# An Antibody Fv against COP9 Signalosome Subunit 3

A surface that mixes hydrophobic patches with lysines and exposed backbone poses a chemical problem: a binder must cover the nonpolar atoms while compensating the polar groups that it takes away from water. The site studied here, on COP9 signalosome complex subunit 3 (csn3) of Dictyostelium discoideum, presented this mixture across helices and a short loop.

Target sequence: AFKKYKKAIEAFKFVITAPASALSAITVEAYKKYLIVYLIQFGSVQHFPKCTPAVVQRNIKSHCKPYTEFVQSFSNGNINDIMNKASSGAEFFQKDSNWGLVKLSIKSTYRRNIKKLTQTFMTLSINDIAEKVSLPKAKAEQFVLKMIEEGEIFATINQKDGMVTFDECFE

Starting antibody Fv: VH: EVQLVQSGAEVKKPGESLKISCKGSGYSFTQSWLGWVRQMPGKGLDWIGIIYPGDSDTLYSPSFQGQVTMSVDKSITTAYLQWNSLKASDTAMYYCARLDFIDYGYFDYWGQGTLVTVSS VL: DIQMTQSPSSLSASVGDRVTITCRASQGIRNHLAWYQQKPEKAPKSLIYDASSLQSGVPSRFSGSGSGTDFTLTISSLQPEDFATYYCQQYNDWPLTFGQGTKLEIK

All structures and effects on binding came from computation, and none was measured. Residues are numbered sequentially along each chain, not by an antibody scheme. Each trial was compared with the parent sequence, meaning the best design up to that point.

## The light-chain loops

In trial 1, light-chain W94F in CDR-L3 came out far behind in the prediction. The tryptophan had rested against target Ala138, whereas the phenylalanine variant could not be placed reliably on the target. Phenylalanine is smaller and lacks a hydrogen-bond donor, and either difference may have mattered.

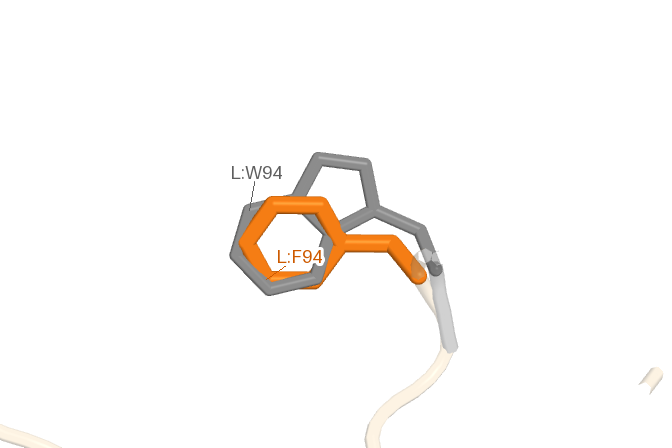
Light-chain W94F, with the old binder laid onto the new pose and no target residue near enough to draw; close-ups show old side chains in gray, new ones in orange and target residues in blue. Here and below, any dashes link polar atoms that lie close in one sampled model; some don't hold up in repeat predictions, and the text doesn't count them.

Trial 2, light-chain R30V in CDR-L1, was computed to be unfavorable. The arginine had lain along target Ala130 and Glu131 and hydrogen-bonded to the backbone of target Leu135. Valine kept no consistent contact, probably because it was too short to reach.

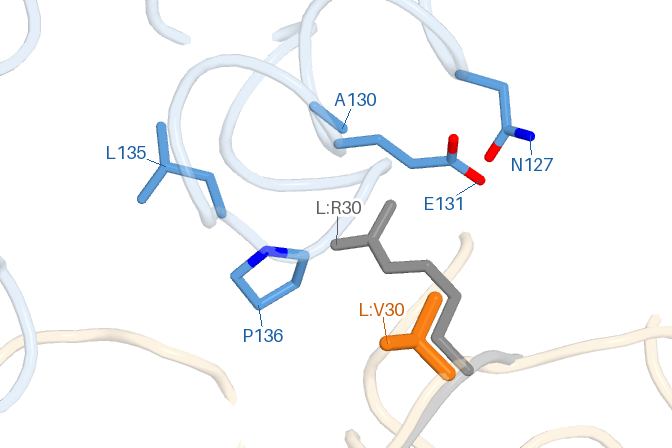
Light-chain R30V with target Asn127, Ala130, Glu131, Leu135 and Pro136.

With light-chain W94Y in trial 3, predicted binding was stronger. Tyrosine preserved the packing on target Ala138 and added a hydrogen bond to target Gln142, although heavy-chain Tyr104 lost its bond to the backbone of target Ser134. A ring bearing a polar group seemed to suit this meeting of a methyl group and an amide. The mutation entered the parent sequence.

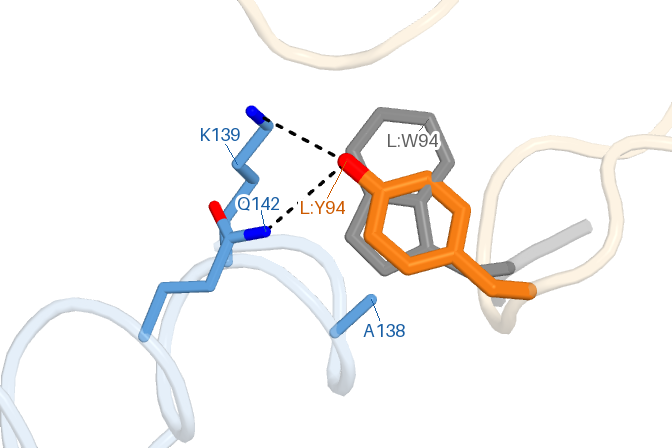
Light-chain W94Y with target Ala138, Lys139 and Gln142.

Trial 4 introduced light-chain D93Q, next door in CDR-L3, and predicted affinity was much lower. The aspartate had formed a salt bridge with target Lys137, and the neutral glutamine gave no dependable binding arrangement. The missing charge may have contributed, but that contact alone did not explain so large a drop.

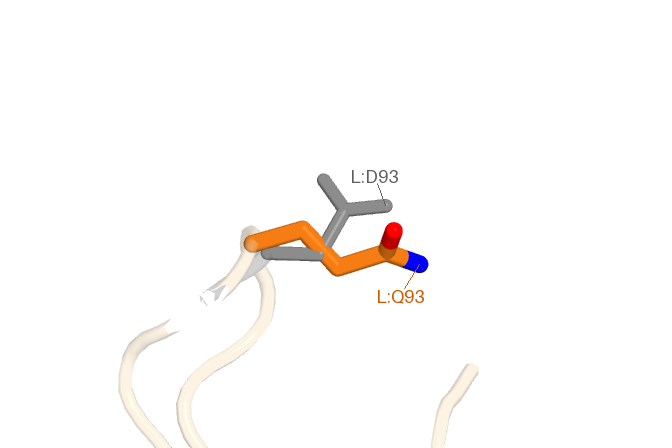
Light-chain D93Q, with the old binder laid onto the new pose and no target residue within drawing range.

## The first CDR of each chain

Heavy-chain Q31Y in CDR-H1, trial 5, was far inferior by the score. The glutamine had hydrogen-bonded through its own backbone to target Lys103; with tyrosine, the placement of the antibody became uncertain. Since tyrosine has the same backbone, crowding by its ring was a possible cause.

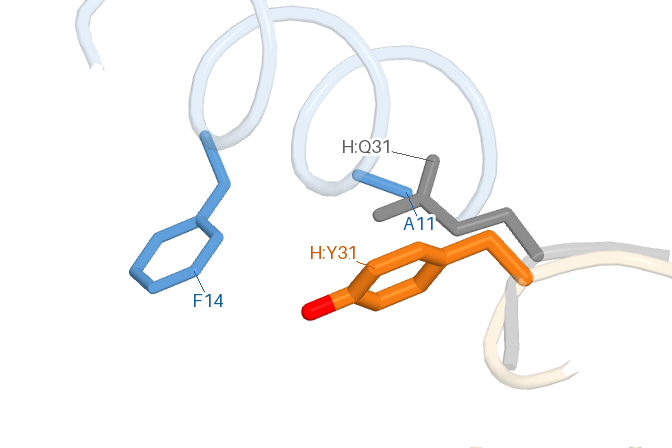
Heavy-chain Q31Y, with the old binder laid onto the new pose, and target Ala11 and Phe14.

In trial 6, light-chain H32F in CDR-L1 came out ahead in the prediction. Histidine had touched target Pro136, while phenylalanine covered both that proline and target Leu135. A less polar ring plausibly matched these nonpolar loop residues better. Nearby, heavy-chain Tyr104 regained its bond to the backbone of target Ser134 and light-chain Arg30 gained one to that of target Ala130, though some neighboring packing on the loop was lost. The mutation was kept.

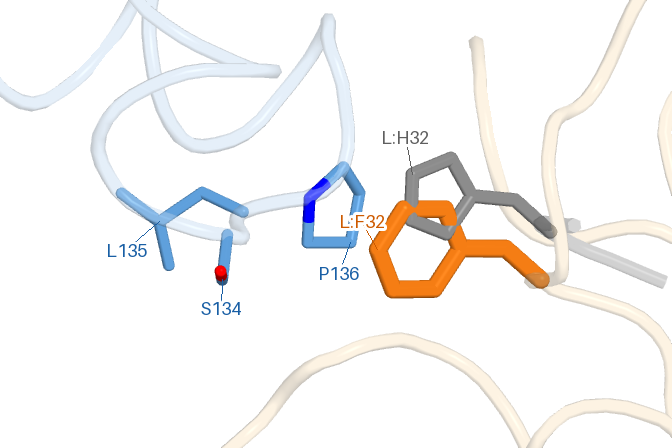
Light-chain H32F with target Ser134, Leu135 and Pro136.

Trial 7 combined light-chain F32N + N92Y and was computed to be strongly unfavorable. In the parent sequence, the phenylalanine had covered the target loop, and the CDR-L3 asparagine had used both backbone and side chain to hydrogen-bond with the backbone at target Lys137 and Ala138. The variant yielded no trustworthy complex. Lost nonpolar cover or a bulky ring at a close backbone pairing could each have been responsible.

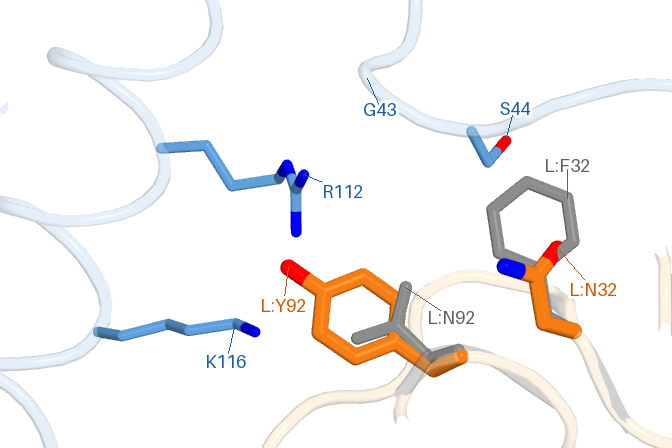
Light-chain F32N + N92Y, with the old binder laid onto the new pose, and target Gly43, Ser44, Arg112 and Lys116.

## The target's helical surfaces

For heavy-chain S32Y + L59Y in trial 8, predicted affinity was higher. In CDR-H1, a serine that had only grazed target Lys103 gave way to a tyrosine hydrogen-bonded to target Trp99. In CDR-H2, a leucine without a lasting contact became a tyrosine lying against target Gln142. The longer side chains apparently bridged gaps, although their contributions could not be separated. Both were carried forward.

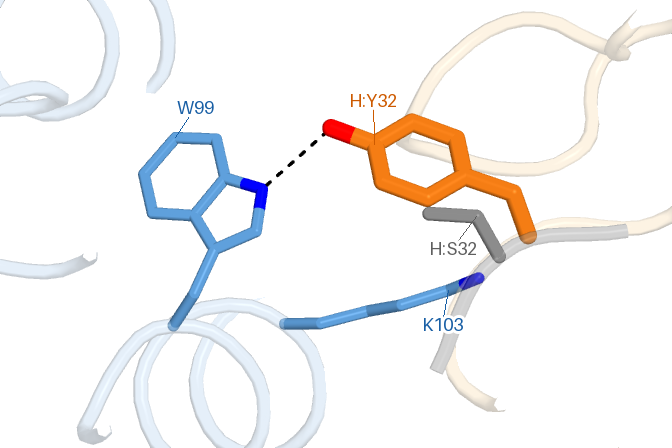
Heavy-chain S32Y with target Trp99 and Lys103.

Trial 9, heavy-chain I102W + light-chain F32M, came out about level in the prediction. The CDR-H3 tryptophan added target Ala86 to the isoleucine's contacts with target Met83 and Ile106. Methionine, however, held only target Pro136 and let go of Leu135, and heavy-chain Asp103 lost its salt bridge to target Lys107. Gains and losses may have cancelled, and neither mutation was retained.

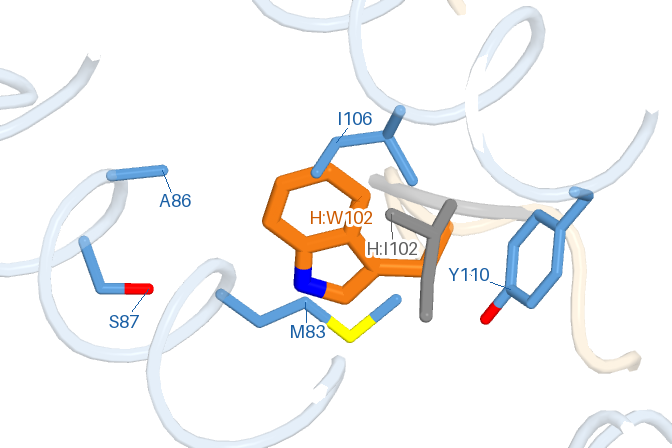
Heavy-chain I102W with target Met83, Ala86, Ser87, Ile106 and Tyr110.

Heavy-chain F101L + I102L in trial 10 left predicted binding essentially unchanged. Heavy-chain Phe101 had contacted target Trp99, Val102 and Lys103, whereas its replacement touched target Ala90 and Trp99. The second leucine kept target Met83 but lost Ile106. New polar contacts, including a salt bridge from heavy-chain Asp57 to target Lys146, may have offset the thinner packing. The parent sequence stood.

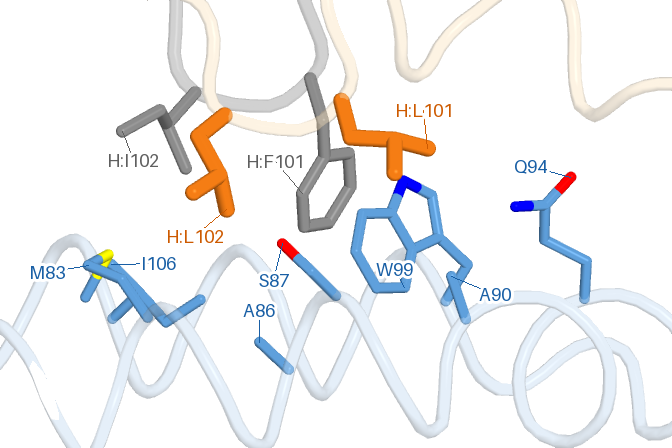
Heavy-chain F101L + I102L with target residues including Met83, Ala90, Trp99 and Ile106.

Trial 11 made the reversion light-chain Y94W, which was roughly equal by the score. Tryptophan still covered target Ala138 but lacked the hydrogen bonds that tyrosine by then made to target Lys139 and Gln142. The bridge from heavy-chain Asp57 to target Lys146 appeared again, perhaps in compensation. Tyrosine stayed, but its earlier advantage seemed to depend on the surrounding sequence.

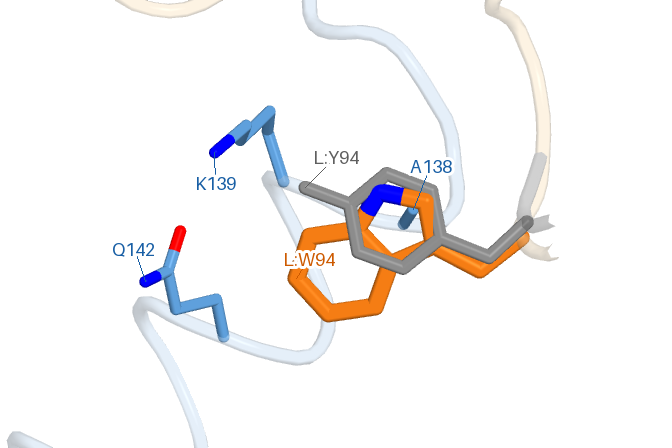
Light-chain Y94W with target Ala138, Lys139 and Gln142.

In trial 12, heavy-chain Q31D + I102F was computed to be favorable. Aspartate replaced the glutamine's packing on target Gly100 with a hydrogen bond to that residue's backbone, and kept the bond to target Lys103. Phenylalanine reached target Ala86 as well as Met83 and Ile106. Heavy-chain Asp57 paired with target Lys146, while heavy-chain Asp103 parted from target Lys107.

A small acid near a lysine and a ring on a nonpolar patch both made chemical sense, but neither could be credited alone. Tryptophan had reached the same patch in trial 9 without a net gain for that variant. Both new mutations joined the parent sequence.

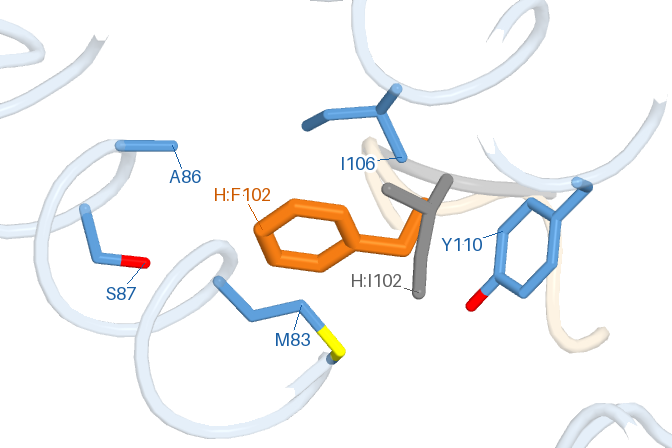
Heavy-chain I102F with target Met83, Ala86, Ser87, Ile106 and Tyr110.

## Polar and charged contacts around the target loop

With heavy-chain Y104M in CDR-H3, trial 13, predicted affinity was about the same. Tyrosine had touched target Met83 and Pro136 and hydrogen-bonded to target Tyr110 and the Ser134 backbone. Methionine simply lay against target Leu135 and Pro136. Interface hydrogen bonds replace bonds to water, so these may have brought little net benefit. The tyrosine remained.

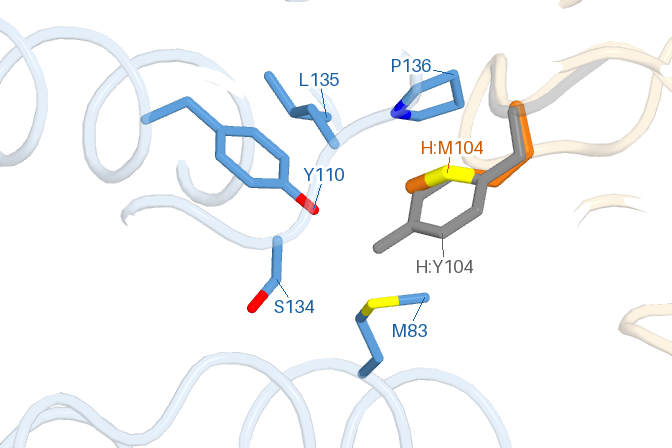
Heavy-chain Y104M with target Met83, Tyr110, Ser134, Leu135 and Pro136.

Trial 14 paired heavy-chain D103L + light-chain D93I, and predicted binding was far weaker. Heavy-chain Asp103 had formed a salt bridge with target Lys103 and contacted target Lys139, but leucine touched only target Pro136. Isoleucine kept the light-chain aspartate's packing on target Lys137 without its salt bridge. The antibody shifted, and CDR-H1 lost its hydrogen bonds to target Trp99 and Gly100. Removing two acids from among these lysines probably cost too much electrostatic attraction, and the pair was discarded.

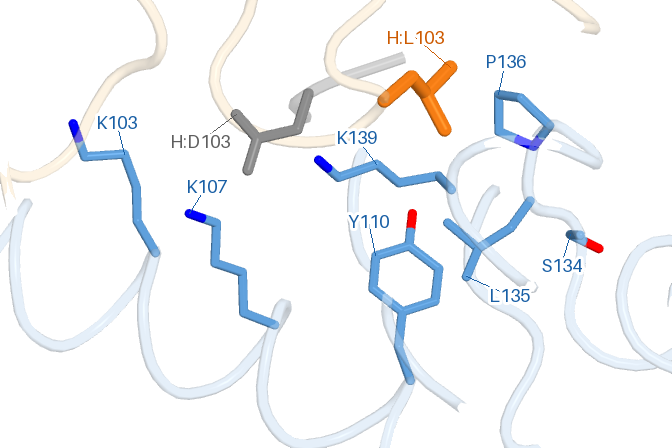
Heavy-chain D103L with target residues including Lys103, Lys107, Pro136 and Lys139.

Heavy-chain D57L + light-chain D93Y, in trial 15, was computed to be about neutral and was not adopted. The CDR-H2 leucine lost the salt bridge to target Lys146 and found no stable substitute. Tyrosine packed against target Lys137, giving up another salt bridge but removing a negative charge near target Glu141. An acid was therefore not indispensable at light-chain position 93. This pointed, without proof, to heavy-chain Asp103 as the greater loss in trial 14, and left the glutamine result of trial 4 unexplained.

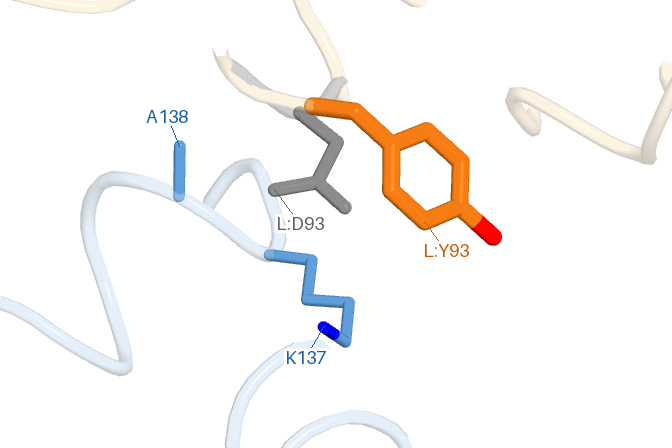
Light-chain D93Y with target Lys137 and Ala138.

## The interface as a whole

The best design was that of trial 12, which came out far ahead of the start in the prediction and had a confidently modelled interface. It carried heavy-chain Q31D + S32Y + L59Y + I102F and light-chain H32F + W94Y.

Final sequence: VH: EVQLVQSGAEVKKPGESLKISCKGSGYSFTDYWLGWVRQMPGKGLDWIGIIYPGDSDTYYSPSFQGQVTMSVDKSITTAYLQWNSLKASDTAMYYCARLDFFDYGYFDYWGQGTLVTVSS VL: DIQMTQSPSSLSASVGDRVTITCRASQGIRNFLAWYQQKPEKAPKSLIYDASSLQSGVPSRFSGSGSGTDFTLTISSLQPEDFATYYCQQYNDYPLTFGQGTKLEIK

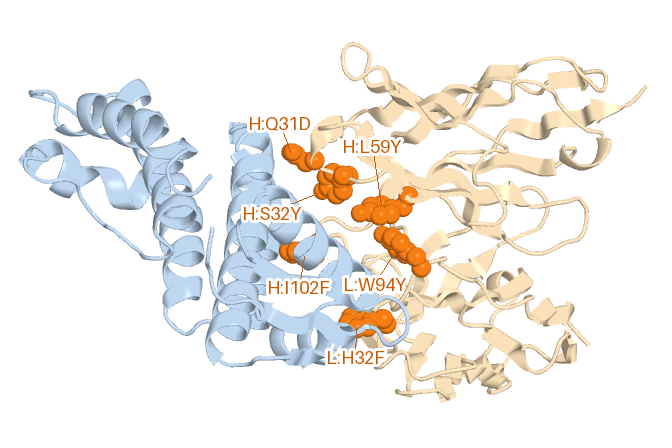
The final complex, with the target in pale blue, the binder in pale orange and side chains that differ from the start as orange spheres.

On the heavy chain, the predictions favored hydrophobic residues at positions 101 and 102, with some freedom in size, over target Trp99, Met83 and Ile106. Beside them they favored an acid at 103, facing target Lys103. Heavy-chain Asp31, Tyr32 and Tyr59 extended the contact, though each arrived in a paired change, and position 104 accepted tyrosine or methionine.

On the light chain, they favored the reach of Arg30, a nonpolar ring at 32 over target Leu135 and Pro136, Asn92 against the target backbone, and a ring with a hydrogen-bond donor at 94.

The single mutations to avoid, by these predictions, were heavy-chain Q31Y and light-chain R30V, D93Q and W94F. The combinations to avoid were light-chain F32N + N92Y and heavy-chain D103L + light-chain D93I.